The starting design is a 115-residue nanobody, modelled against a helical surface of its target, antibiotic biosynthesis monooxygenase.

Starting design: QLQLVESGGGLVQAGGSMRLSCAASRNIINYYMGWHRQAPGKQRELVAKIGDDKTYYADSVKGRFTISRDNTKNTVYLQMNSLKVEDTAVYYCAALNFRKGDLYWGQGTQVTVSS

Target: MEYNAAFFGLQEVYFLVLKEEKGEQFALEMLKKVMERTLGKAYTFAGFRKGDPHSFARVVEGRDEAVGLHVEFPEVTERAIVYQFHTDPFPNLKGHVDSEKLDAAYMKFKVEFLLGKDWSYRTTKHLWNGDAYTEHVIEKK

The two are predicted to dock like this:
Amino acid sequence: MEYNAAFFGLQEVYFLVLKEEKGEQFALEMLKKVMERTLGKAYTFAGFRKGDPHSFARVVEGRDEAVGLHVEFPEVTERAIVYQFHTDPFPNLKGHVDSEKLDAAYMKFKVEFLLGKDWSYRTTKHLWNGDAYTEHVIEKK
Amino acid sequence: QLQLVESGGGLVQAGGSMRLSCAASRNIINYYMGWHRQAPGKQRELVAKIGDDKTYYADSVKGRFTISRDNTKNTVYLQMNSLKVEDTAVYYCAALNFRKGDLYWGQGTQVTVSS
Repeated sequence: MEYNAAFFGLQEVYFLVLKEEKGEQFALEMLKKVMERTLGKAYTFAGFRKGDPHSFARVVEGRDEAVGLHVEFPEVTERAIVYQFHTDPFPNLKGHVDSEKLDAAYMKFKVEFLLGKDWSYRTTKHLWNGDAYTEHVIEKK
Repeated sequence: QLQLVESGGGLVQAGGSMRLSCAASRNIINYYMGWHRQAPGKQRELVAKIGDDKTYYADSVKGRFTISRDNTKNTVYLQMNSLKVEDTAVYYCAALNFRKGDLYWGQGTQVTVSS
């Protein structure tokens, strides 16, 4: 499962074009809408139980690997999920948008859709900061 | 618009076998295909899915059920062996277009396993 550079590269170019034409906030909102539409259908097809951290890890890993991202889940418990990206999905957006804003376009959706509003996430490491991987810690409030 | 029609359900004795079919209204080459089921009073759950060359099975059916697809007939199958009363459910065919992201469902077929 190799990183699909054509798939992600097209999304990167669309983001940059939209940013130039309509501004960053618009570009982030469009990326968010695209992610919600596509990920929501993919996760529903894969089958999950809302609020179940084990089904979160299964469907998220399955979709990420299908598009060539190397991700890991070193911890999955009833109260916490550690979710790591060892592949940068959008390497050509570094320097063009804040990493926290970009990641929120899909992370907020993943957490709310698969787990619910009593879960949140925080980013503890990021590839764009020189860390070995991006790490999100997802916890039940 | 993709239409999915399930067939092959019915009544079967525990320990028996049954094969479900799902006929698609057009070419399924760009689709991930799957079977979900919903027992009375329970949430719909994934049973099996098939992409290009990979299959996935729920733990409860591994070794007993086999999903397959015939792209030339626009059909996906679920072979169910060693059936248990717990397999009683409405079985739904699902198709996810991996290019467009659209998700389609059939209307379901009842499988009833009697002891």

Numbering runs sequentially along each chain, without an antibody scheme. Every structure and every verdict on binding comes from prediction rather than measurement.

The binder gathers around target Phe45: Tyr32 of CDR1, Lys49 of CDR2, and Ala94, Leu96 and Leu103 of CDR3 all lie against it, while framework His36 hydrogen bonds to its backbone. Leu96 also meets target Lys41 and Ala42, and binder Asp102 forms a salt bridge with that lysine. Farther out, binder Leu46 rests on target Ala46, and binder Tyr56 on target Arg58. Each round mutates the parent, the best binder so far.

Round 1 tests Met33Thr with Leu103Asp, and the variant is predicted to bind far less strongly than the parent. Met33 only grazes target Phe45, whereas Leu103 covers target Lys41, Thr44 and Phe45. A carboxylate is probably costly to bury beside that ring, though the variant has no reliable pose to confirm this.

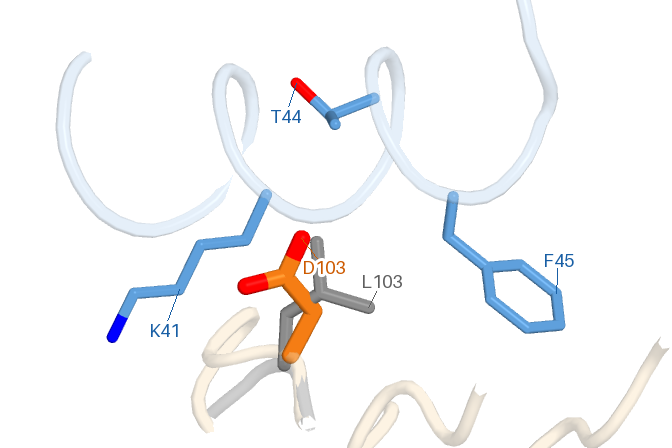
Leu103Asp overlaid on the parent's pose near target Lys41, Thr44 and Phe45, with the old side chain gray, the new orange and the target's residues blue. In every panel, a dashed line is a polar contact in that particular model; the text counts only contacts that most of the models share.

Round 2 pairs Gly34Arg with Leu103Asp, and predicted binding trails far behind the parent's. Gly34 lies just within reach of target Phe45, so arginine may add crowding and charge to the loss of the leucine. The model cannot place this variant with confidence, and neither mutation is isolated.

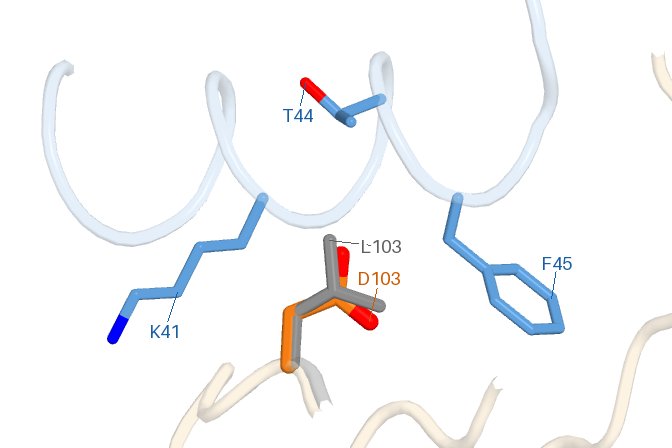
Leu103Asp laid onto the parent's pose, beside target Lys41, Thr44 and Phe45.

In round 3, Gly101Trp and Leu103Asn appear to leave the modelled binder far worse at binding. Asparagine is neutral, but still a polar substitute for leucine against target Phe45. Tryptophan adds considerable bulk where Gly101 brushes target Lys41. Either could be responsible, and no dependable pose emerges.

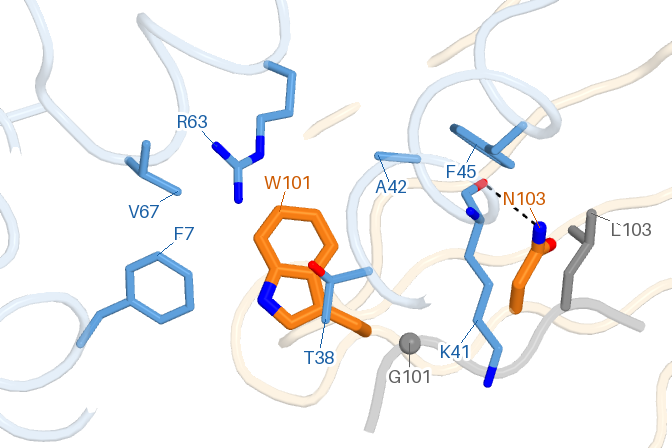
Gly101Trp and Leu103Asn among target residues including Thr38, Lys41 and Phe45.

Round 4 assesses Met33Phe with Ala95Leu; the variant is expected to bind less strongly than the parent. Both original residues sit at the fringe of target Phe45. Bulkier hydrophobic side chains may disturb their neighbours around the ring, although the pose is too uncertain to tell. The starting design remains the parent.

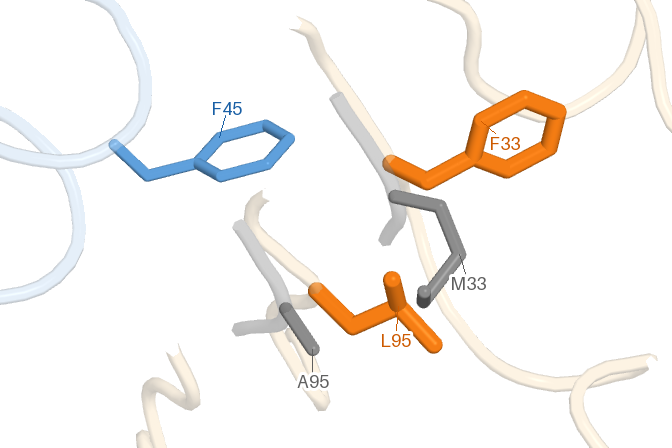
Met33Phe and Ala95Leu beside target Phe45.

Round 5 brings Phe98Leu and Asp102Glu, and computed binding far surpasses the parent's. Phe98 has no consistent partner, but Leu98 settles against target Ala66, and binder Arg99 now reaches target Phe7. Glu102 gives up the salt bridge and only skims target Lys41. New packing along CDR3 plausibly outweighs the lost charge pair. Both mutations carry forward.

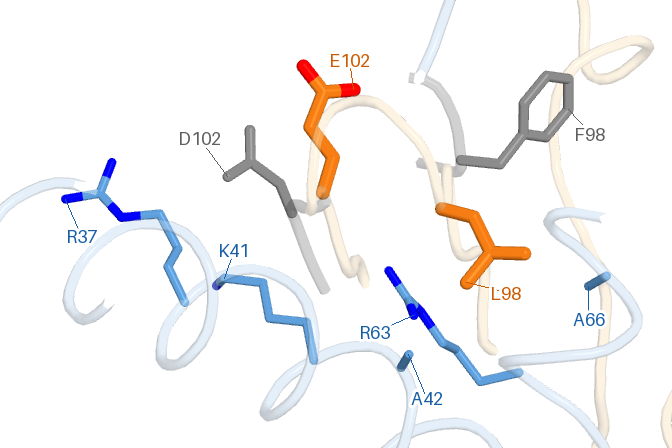
Phe98Leu and Asp102Glu with nearby target residues, including Lys41 and Ala66.

In round 6, the model suggests that Met33Ile and Gly101Ala make binding far worse. Ile33, like methionine, hardly meets target Phe45. Ala101 turns glycine's glancing contacts into packing against target Arg37 and Thr38 and a backbone hydrogen bond to Lys41. Elsewhere, binder Tyr56 loses its packing with target Arg58, and binder Arg99 with target Phe7. These mixed changes do not readily explain so large a drop.

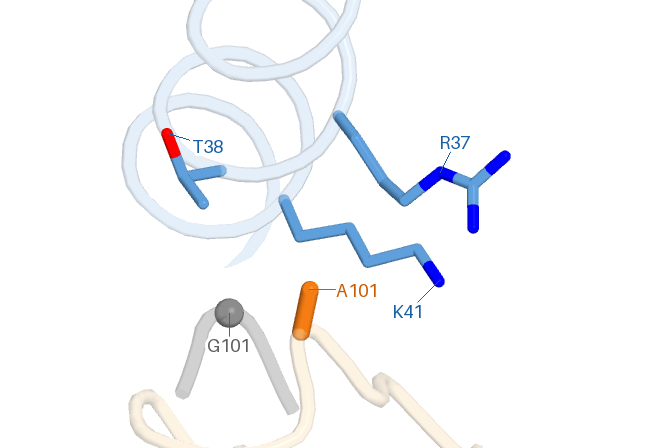
Gly101Ala beside target Arg37, Thr38 and Lys41.

Round 7 tests Leu98Asp with Gly101Ala; the variant is predicted to bind about as strongly as the parent. Asp98 exchanges contact with target Ala66 for a salt bridge to target Arg63, and Ala101 repeats its contacts from round 6. Binder His36 and Arg99 stop packing against target Phe45 and Phe7, respectively. Gains and losses may cancel, and the parent stays.

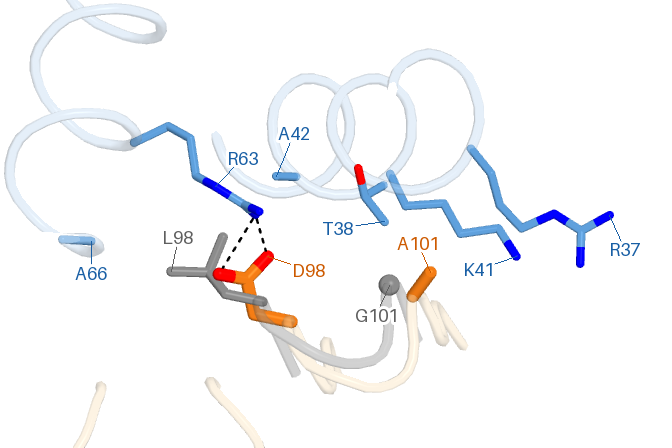
Leu98Asp and Gly101Ala with target Arg37, Thr38, Lys41, Arg63 and Ala66.

Round 8 combines Gly34Trp, Tyr56Asp, Gly101Asp and Glu102Gln, and modelled binding falls far short of the parent's. Tryptophan may crowd target Phe45, while Asp56 removes a tyrosine that both lies against target Arg58 and hydrogen bonds to it. The other two mutations alter light contacts near target Lys41. Without a trustworthy pose, the cause stays open.

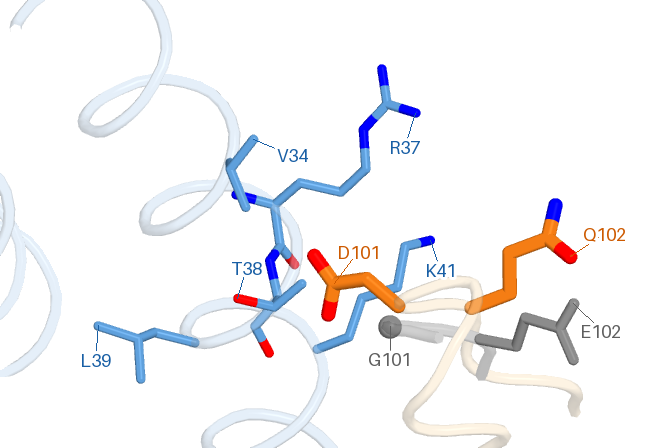
Gly101Asp and Glu102Gln overlaid on the parent's pose near target Arg37, Thr38 and Lys41.

In round 9, Ala94Trp and Leu103Asn appear to leave the binder far worse in predicted binding. Both original side chains sit against target Phe45. Tryptophan probably overfills the space of a methyl group, and asparagine again removes hydrophobic cover. The variant finds no convincing placement.

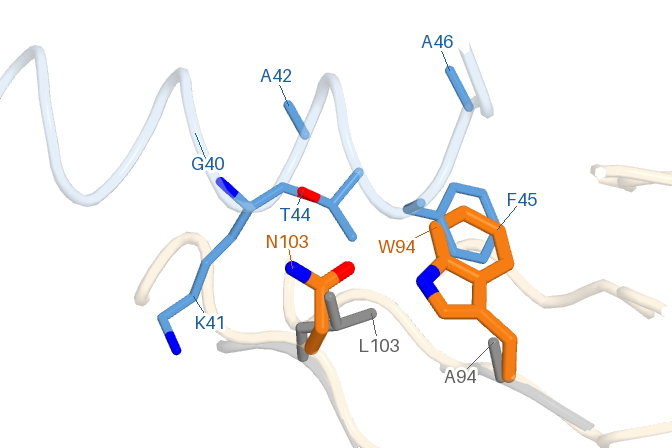
Ala94Trp and Leu103Asn laid onto the parent's pose near target Lys41, Thr44 and Phe45.

Round 10 assesses Tyr32Arg with Gly34Ala, and the variant is computed to bind far less strongly than the parent. Arg32 still meets target Phe45, and Ala34 now presses on it too. However, packing is lost between binder His36 and target Phe45, binder Tyr56 and target Arg58, and binder Leu96 and target Ala42. Losing the aromatic ring or adding the methyl may shift how the binder sits.

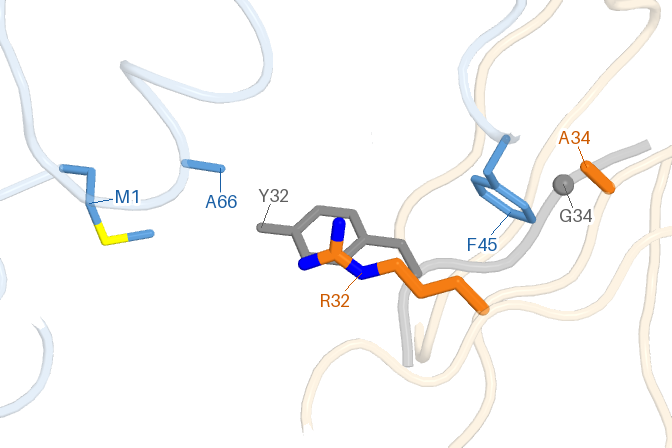
Tyr32Arg and Gly34Ala with target Met1, Phe45 and Ala66.

Round 11 introduces Met33Ile and Arg99Met, and predicted binding exceeds the parent's. Met99 keeps arginine's contact with target Phe7 and adds target Val67; a flexible, uncharged side chain plausibly suits this nonpolar patch better. Ile33 stays marginal to target Phe45, and binder Tyr56 no longer rests on target Arg58. Both mutations enter the parent.

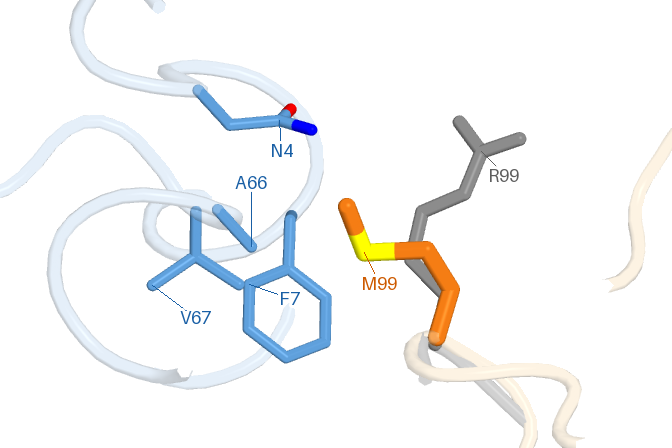
Arg99Met beside target Asn4, Phe7, Ala66 and Val67.

In round 12, Met99Ser and Gly101Thr appear to make the modelled binder far worse at binding. Short, polar Ser99 loses target Phe7 and Val67, while Thr101 keeps the backbone hydrogen bond that glycine now makes to target Lys41. Binder Leu96 leaves target Ala42, and binder Lys100 approaches the similarly charged target Arg63. The vacated hydrophobic patch is a likely contributor, though it is not tested alone.

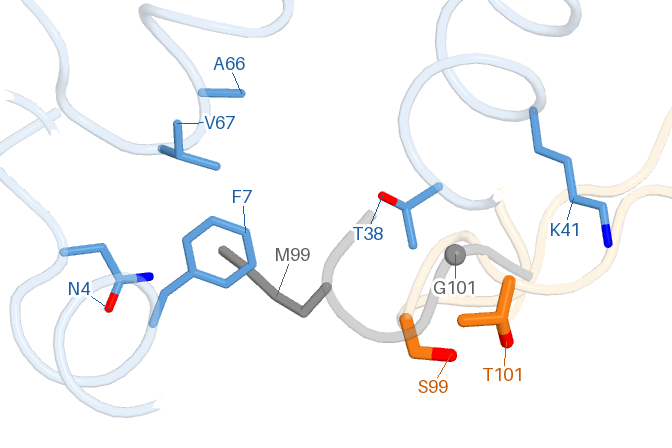
Met99Ser and Gly101Thr with target Phe7, Thr38, Lys41 and Val67.

Round 13 tests Leu96Phe with Leu98Asp; the variant is expected to bind about as strongly as the parent. Phe96 covers the same target residues as leucine: Lys41, Ala42 and Phe45. Asp98 again trades target Ala66 for a salt bridge with Arg63, while binder Met99 slips off target Val67. This looks like an even exchange, and neither mutation is kept.

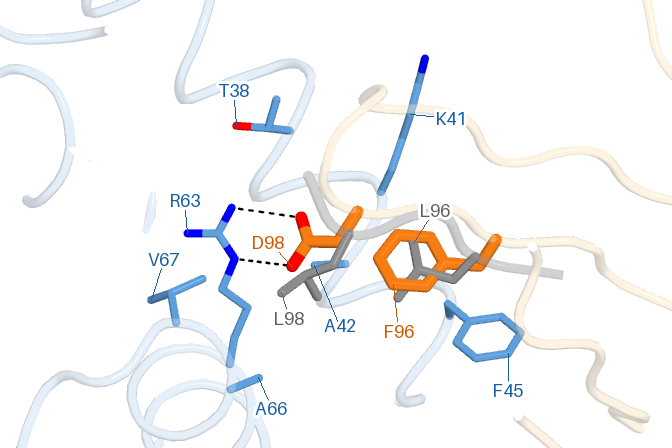
Leu96Phe and Leu98Asp with target Lys41, Ala42, Phe45, Arg63 and Ala66.

Round 14 combines Ile28Thr, Asn30Asp, Lys100Arg and Gly101Ala, and computed binding surpasses the parent's. The first three positions make no lasting target contact before or after. Ala101 retains the hydrogen bond to target Lys41 and adds packing against target Arg37 and Thr38. Binder Gln43 gains a hydrogen bond to the backbone of target Phe48, and binder Leu98 reaches target Ala42. The alanine may help, but rounds 6 and 7 suggest that any benefit depends on context. All four carry forward.

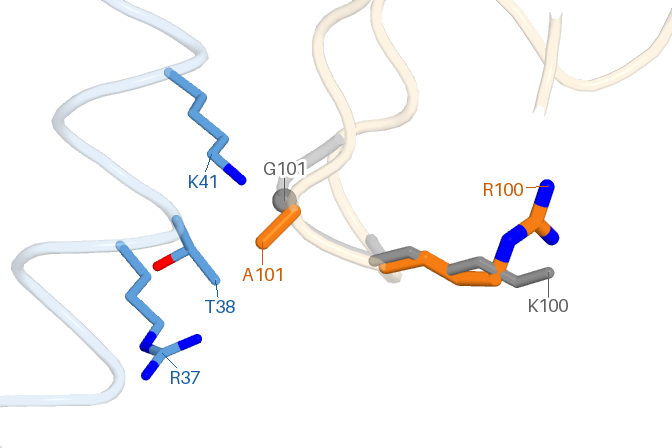
Gly101Ala and Lys100Arg with target Arg37, Thr38 and Lys41.

In round 15, Leu96Phe and Ala101Gly appear in the model to leave binding worse. Phe96 preserves leucine's contacts, while Gly101 keeps its hydrogen bond but releases target Arg37 and Thr38. Binder Gln43 loses its bond to target Phe48, and binder Leu98 swaps target Ala42 for Val67. Since Phe96 seems tolerated in round 13, the missing methyl is the likelier cause, though unproven.

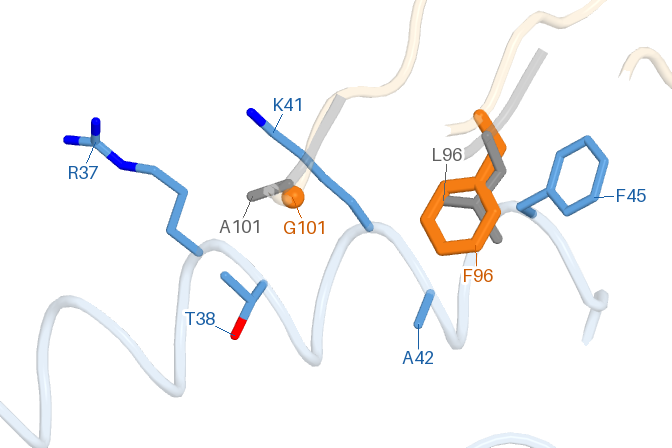
Leu96Phe and Ala101Gly with target Arg37, Thr38, Lys41, Ala42 and Phe45.

The best design overall comes from round 14. Its interface is confidently modelled, and it is predicted to bind far better than the start.

Final design: QLQLVESGGGLVQAGGSMRLSCAASRNTIDYYIGWHRQAPGKQRELVAKIGDDKTYYADSVKGRFTISRDNTKNTVYLQMNSLKVEDTAVYYCAALNLMRAELYWGQGTQVTVSS

It carries Ile28Thr, Asn30Asp, Met33Ile, Phe98Leu, Arg99Met, Lys100Arg, Gly101Ala and Asp102Glu.

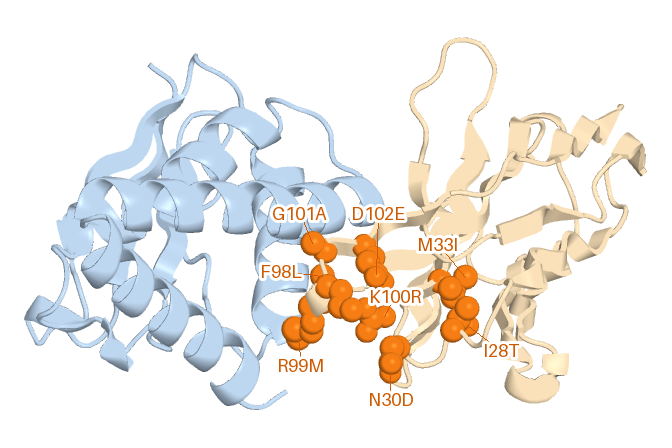
The whole final complex, with the target pale blue, the binder pale orange and side chains that differ from the start as orange spheres.

The predictions favor a binder that encloses target Phe45 with Tyr32, His36, Lys49, a small Ala94, and hydrophobic side chains at 96 and 103. They also favor extending CDR3's nonpolar contacts, with methionine at 99 against target Phe7 and Val67 and, in the final background, alanine at 101 against target Arg37 and Thr38. Binder position 98 accepts either leucine or an aspartate paired with target Arg63, and the salt bridge from 102 looks dispensable.

Because mutations always come in groups, the cautions are inferences. Predicted binding falls in variants with polar residues at binder position 103, serine at 99, arginine at 32, or added bulk at 34, 94 or 95, where the fit around target Phe45 seems to leave little room.